Interviewer: The target is the type VI secretion system protein ImpA/BimE from the Pseudomonas syringae group, possibly a single domain of it: MASKDKLSIRYLDLARHPVATGDYAGEDIRFSTAFEALERELGGAQAILGEVNVDWLRIREGCEHILSNQSKDLRVASWLAWALYECESVNGLSAGLGLIHYVCKEHWLLFHPKKLRTRSAAMQWLLLKLDNALGEDISITHQLPEFQQLLRQLDGLDEIFNLYL

The starting nanobody is: DVQLVESGGGLVQAGGSLRLSCAASGFTFSDTSLYWGRQAPGKGREWVSGIYDDDDDIYYASSVKGRFTISRDNAKNTLYLQMNNLKPEDTALYYCATAVPRPGNKNVYREYWGQGTQVTVSS

Computed backbone of the complex, before any changes:
Amino acid sequence: MASKDKLSIRYLDLARHPVATGDYAGEDIRFSTAFEALERELGGAQAILGEVNVDWLRIREGCEHILSNQSKDLRVASWLAWALYECESVNGLSAGLGLIHYVCKEHWLLFHPKKLRTRSAAMQWLLLKLDNALGEDISITHQLPEFQQLLRQLDGLDEIFNLYL
Amino acid sequence: DVQLVESGGGLVQAGGSLRLSCAASGFTFSDTSLYWGRQAPGKGREWVSGIYDDDDDIYYASSVKGRFTISRDNAKNTLYLQMNNLKPEDTALYYCATAVPRPGNKNVYREYWGQGTQVTVSS
């Protein structure tokens, strides 16, 4: 099977698996050391004039650890989806969006953060990143099957959050 | 011990109105976010509206915004959905839902769903 199927299965499994027995979503970890360390690394990337050397593999692994063991958090899932794009291109992004879509559809009541405005801000962060990348990277449009899967994932998320893509 | 019981569904002509109620018990109603969802025949579940536990933070799906109004009466432990200008595509089983901390409160939430009330909109 192609590596695309492996990525999709891996991240769907991550989405399905509770952080602990009987506790799907865990606690809100907004102020945890792990969350703040990732947030600082990502914020530094935004503030430095194009010379930022973000370790996207470390971001990916940190996000996976949080989502698997600590908290189903949409902010962390959004960071993961972008890190997966950086590491695995469209196939990684599609797997990350699949994870987000599953959590939002199946566990809307439980995932973090709870407030609609904070959820929307997390998704808007990701969509801004995608809009910039898709407008600048013409090669993504030539990967038609992966691009079509990406569009289906974004359409699903748009319906849930009433997002404008 | 948490219970959510919906009522107020029925058959209505397109353009009509219905008000759904969700009677809640077994938790502190005023401190809890509450939601309406629906499931049309042969389709997946769709979130319709939510009212969050902080200061009038209200969500509406784009398909119902401007036509539906969510509200709650904390004195009666009852959640409402006023549905105006109903369309055939609003036909669905409507249910209320919430997430409540488990007894023993290890900061772990459990979700609860009502059985639902059927809304059928004829053309």

Where do they meet?

Designer: Numbering each chain sequentially, the binder's Tyr35 and Trp47 rest on a hydrophobic patch formed by target Trp108 and Leu109. CDR2 faces target Lys115 and Leu116, while CDR3 covers target Leu109 and Leu110 and reaches the loop bearing Gly22, Asp23 and Glu27. All structures and outcomes here are computed, not measured.

Interviewer: The first candidate puts asparagine in place of the binder's Asp54 and proline in place of Thr98. What happens?

Designer: Predicted affinity is far lower, so the starting design remains the parent. There, Asp54 forms a salt bridge with target Lys115, and Thr98 grazes target Leu109. The candidate cannot be placed reliably on the target. Proline may distort the base of CDR3, but this pair cannot separate the two effects.

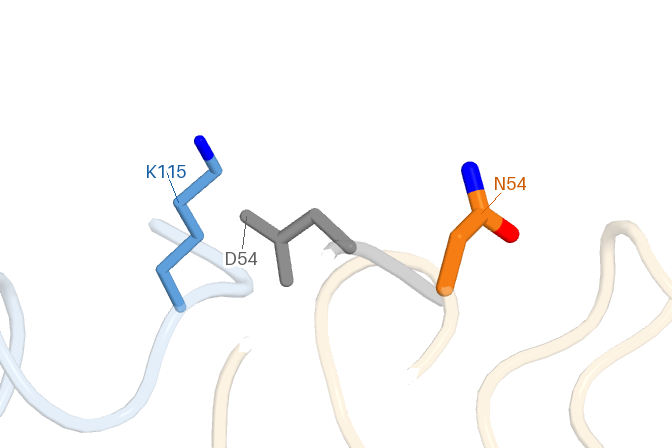
Asparagine (orange) in place of Asp54 (gray), overlaid on the parent's pose, with target Lys115 (blue). Dashes in these pictures mark polar contacts in a single prediction; the text goes by what most predictions agree on, which may be fewer bonds.

Interviewer: What about proline in place of Lys106, with glutamate in place of Arg110?

Designer: Predicted affinity increases, and this becomes the parent. Position 106 has no stable target contact before or after, and position 110 gives up a marginal one with target Leu110. Binder Tyr52 gains contact with target Lys115. Shedding positive charge may suit this lysine- and arginine-rich site, or proline may stiffen CDR3, but neither mutation can be credited alone.

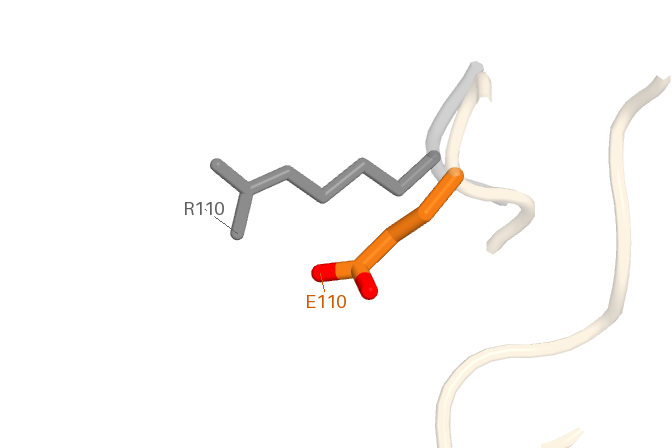
Glutamate in place of Arg110, with no target residue near enough to draw.

Interviewer: And phenylalanine in place of Asp55, plus valine in place of Asn107?

Designer: That candidate is inferior by the score and is dropped. Asp55's salt bridge to target Arg117 disappears, and phenylalanine finds no lasting partner. Valine still touches target Glu27 but lacks asparagine's hydrogen bond to it. Binder Tyr52 also trades target Lys115 for Trp108. Either mutation could be responsible.

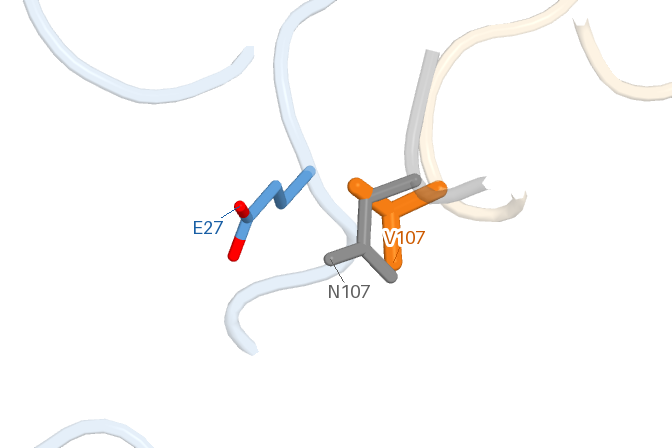
Valine in place of Asn107, beside target Glu27.

Interviewer: How does proline in place of Tyr109 fare?

Designer: It is predicted to be neutral, so the parent stays. Tyrosine lies against target Lys114, whereas proline meets target Leu110. Binder Ser62 and Ser63 gain hydrogen bonds to the target helix bearing Glu159 and Asn162, while binder Ala99 and Asn107 lose hold of target Leu109 and Glu27, respectively. The gains and losses may cancel.

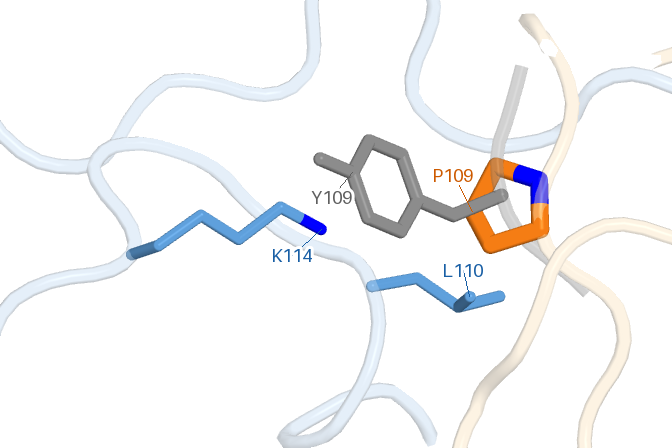
Proline in place of Tyr109, with target Leu110 and Lys114.

Interviewer: Suppose tyrosine goes in place of Asn107?

Designer: Predicted affinity decreases, and asparagine is kept. Tyrosine touches target Glu27 without the hydrogen bond, and binder Tyr52 loses contact with target Lys115. The large ring may fit poorly here, so the missing bond need not be the cause.

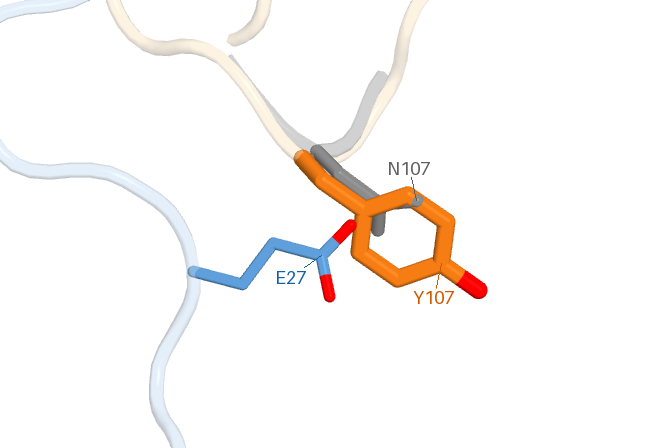
Tyrosine in place of Asn107, beside target Glu27.

Interviewer: What does aspartate in place of Glu111 do?

Designer: It is predicted to be deleterious and is not carried forward. Both side chains lie against target Leu109 and Leu110, so the contacts do not explain it. Possibly the shorter chain holds its charge less comfortably beside the leucines.

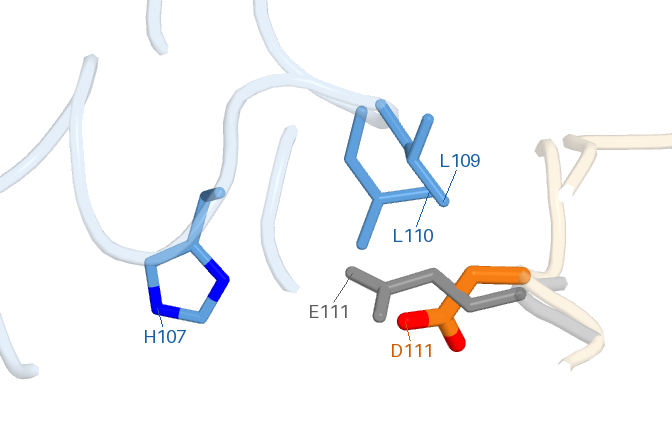
Aspartate in place of Glu111, with target His107, Leu109 and Leu110.

Interviewer: And glycine in place of Val108?

Designer: Predicted affinity is lower, so valine stays. Glycine has no side chain to replace valine's packing against target Asp23, and binder Asn107 loses its hydrogen bond to target Glu27. Glycine's flexibility may also loosen this stretch of CDR3.

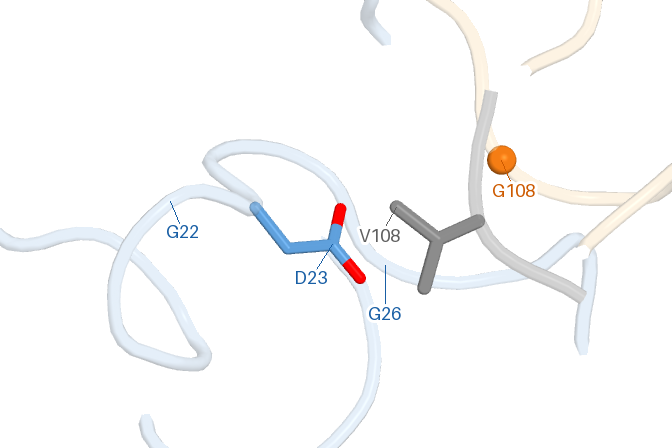
Glycine in place of Val108, with target Gly22, Asp23 and Gly26.

Interviewer: What about glycine in place of Asp55?

Designer: Predicted affinity is essentially unchanged, and the parent stands. The salt bridge to target Arg117 goes, with nothing replacing it. That suggests it contributes little, as is common when water can solvate both charges.

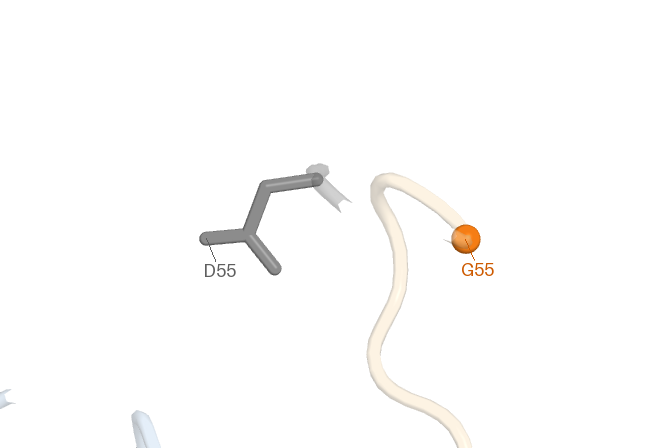
Glycine in place of Asp55, with the parent overlaid on the candidate's pose and no target residue near enough to draw.

Interviewer: What follows from aspartate in place of Tyr52?

Designer: Predicted affinity is higher, making this the new parent. Tyrosine leans on target Lys115 and Leu116; aspartate keeps the Leu116 contact and hydrogen-bonds to that residue's backbone. Binder Ala97 also reaches target Leu109, although binder Asn107 loses its hydrogen bond to target Glu27. A small, negative hydrogen-bond acceptor plausibly suits the accessible backbone of this positive stretch.

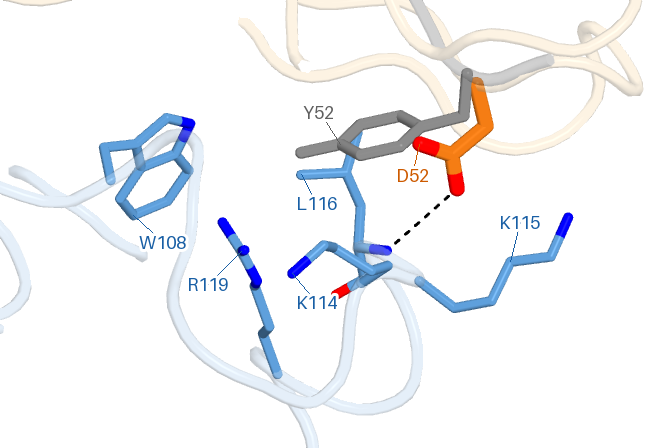
Aspartate in place of Tyr52, with target Trp108, Lys114, Lys115, Leu116 and Arg119.

Interviewer: How about asparagine in place of Thr32?

Designer: The candidate is level with the parent by the score and is not adopted. Neither residue at this CDR1 position engages the target consistently. Binder Asp52 gains contact with target Lys115, and binder Asn107 regains its hydrogen bond, without evident benefit.

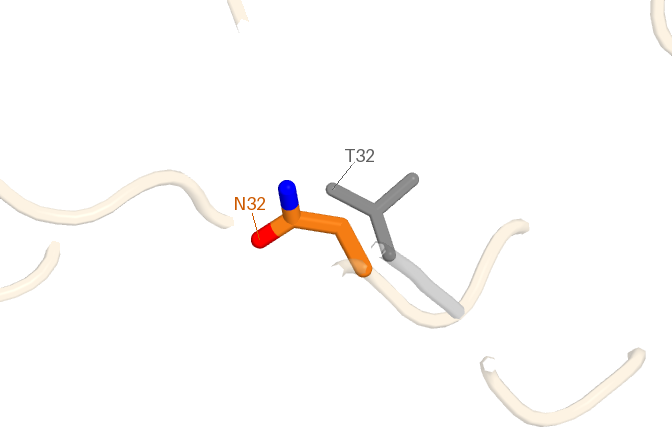
Asparagine in place of Thr32, with no target residue near enough to draw.

Interviewer: And alanine in place of Glu111?

Designer: This mutation is predicted to be neutral, and glutamate stays. Alanine keeps contact with target Leu109 but not Leu110, while binder Asp52 and Asn107 make the same gains as in the previous candidate. The charge therefore looks dispensable, and aspartate's earlier penalty may reflect a misplaced carboxylate more than lost reach.

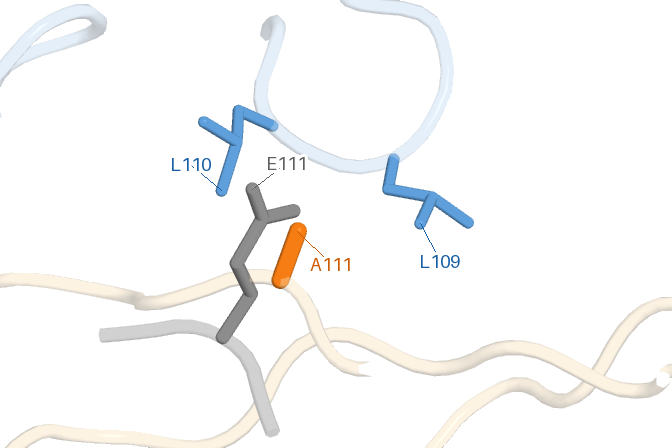
Alanine in place of Glu111, with target Leu109 and Leu110.

Interviewer: What happens with phenylalanine in place of Tyr59?

Designer: Predicted affinity holds about steady, so the parent is retained. Tyrosine touches target Ile160 and hydrogen-bonds to its backbone. Phenylalanine, lacking the hydroxyl, nestles against target Leu116, Ile160 and Leu163, and binder Asn107 again recovers its hydrogen bond. Broader hydrophobic contact may offset the lost backbone bond.

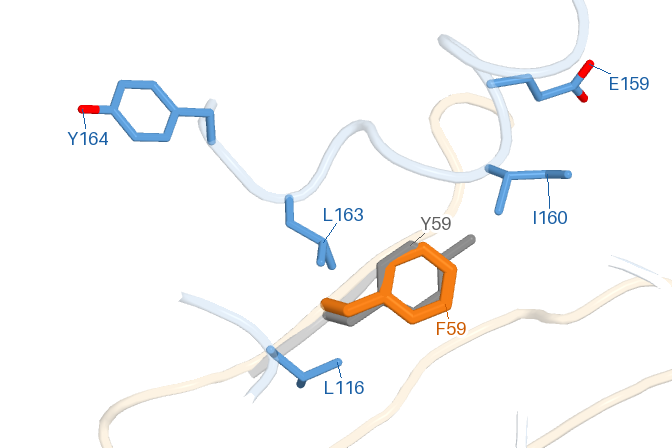
Phenylalanine in place of Tyr59, with target Leu116, Glu159, Ile160, Leu163 and Tyr164.

Interviewer: What about asparagine in place of Asp54, on its own?

Designer: It is predicted to be neutral and is left out. The salt bridge with target Lys115 fades to a glancing contact, while binder Tyr59 picks up target Asn162. This points to proline at 98 as the likelier problem in the first candidate, although the parent has changed since.

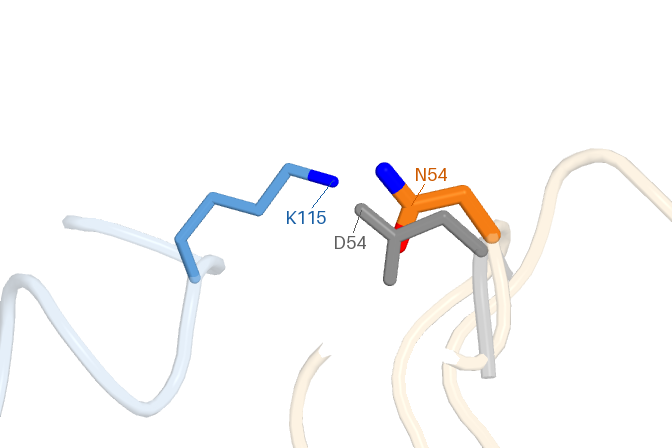
Asparagine in place of Asp54, beside target Lys115.

Interviewer: And valine in place of Ser33?

Designer: That candidate is superior by the score and becomes the parent. Serine has no persistent target contact, whereas valine presses against target Leu116. Binder Asp52 gives up packing on that leucine and forms a salt bridge with target Lys115, while binder Tyr59 loses its contacts with target Ile160. The likely gain is better matching: hydrocarbon against leucine, and carboxylate against lysine.

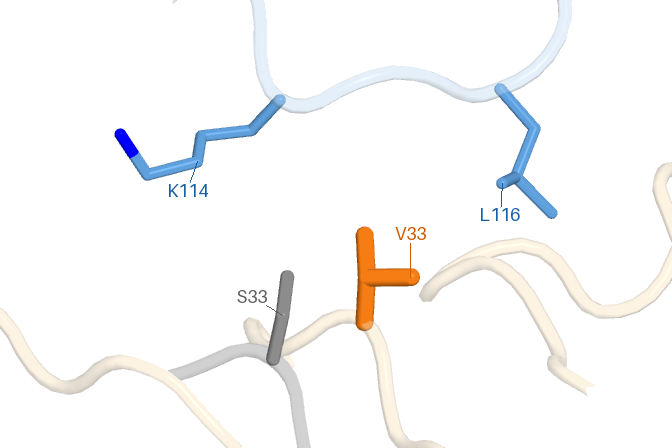
Valine in place of Ser33, with target Lys114 and Leu116.

Interviewer: How does histidine in place of Asn107 compare?

Designer: Predicted affinity is about the same, so asparagine remains. Both rest against target Glu27. Histidine is smaller than tyrosine, which may explain why it is tolerated, though the two candidates have different parents.

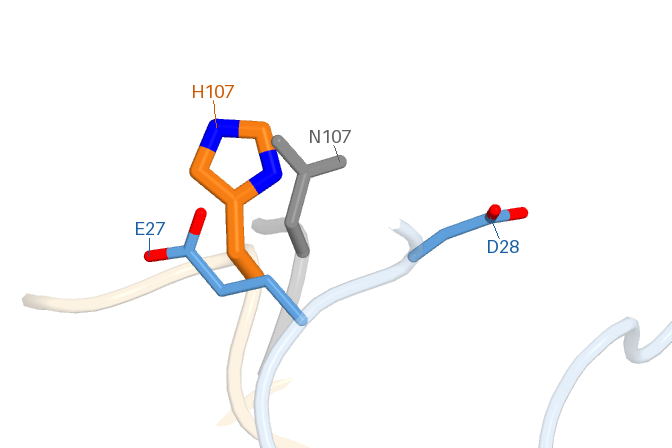
Histidine in place of Asn107, with target Glu27 and Asp28.

Interviewer: Which design is best overall?

Designer: The one with valine in place of Ser33, aspartate in place of Tyr52, proline in place of Lys106 and glutamate in place of Arg110. Its predicted affinity is far higher than the starting design's, and its interface is modelled with confidence. Its sequence is: DVQLVESGGGLVQAGGSLRLSCAASGFTFSDTVLYWGRQAPGKGREWVSGIDDDDDDIYYASSVKGRFTISRDNAKNTLYLQMNNLKPEDTALYYCATAVPRPGNPNVYEEYWGQGTQVTVSS

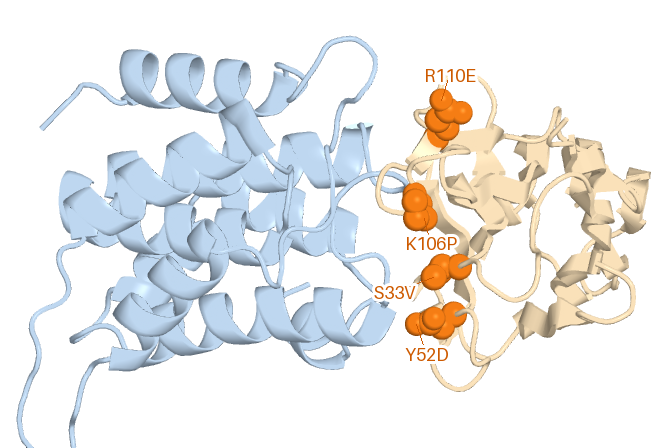
The whole final complex, with the target pale blue, the binder pale orange and the side chains that differ from the start as orange spheres.

Interviewer: So what does this target want from a binder?

Designer: The predictions favor a hydrophobic center with an acidic flank. The binder's aromatic Tyr35 and Trp47 cover target Trp108 and Leu109, with binder Ala97, Ala99 and Trp113 also surrounding that leucine, though none of these is varied here. At binder position 33, a small hydrophobic side chain suits target Leu116. At 52, aspartate pairs with target Lys115 and bonds to the Leu116 backbone. Binder Asp53 and Asp57 add salt bridges to target Lys115 and Arg117, respectively, whereas the charges at 54 and 55 each appear dispensable.

In CDR3, the predictions favor keeping valine at 108 against target Asp23, asparagine or histidine at 107 against target Glu27, and Pro106 together with Glu110. They argue against glycine at 108, tyrosine at 107, aspartate at 111, phenylalanine at 55 combined with valine at 107, and probably proline at 98.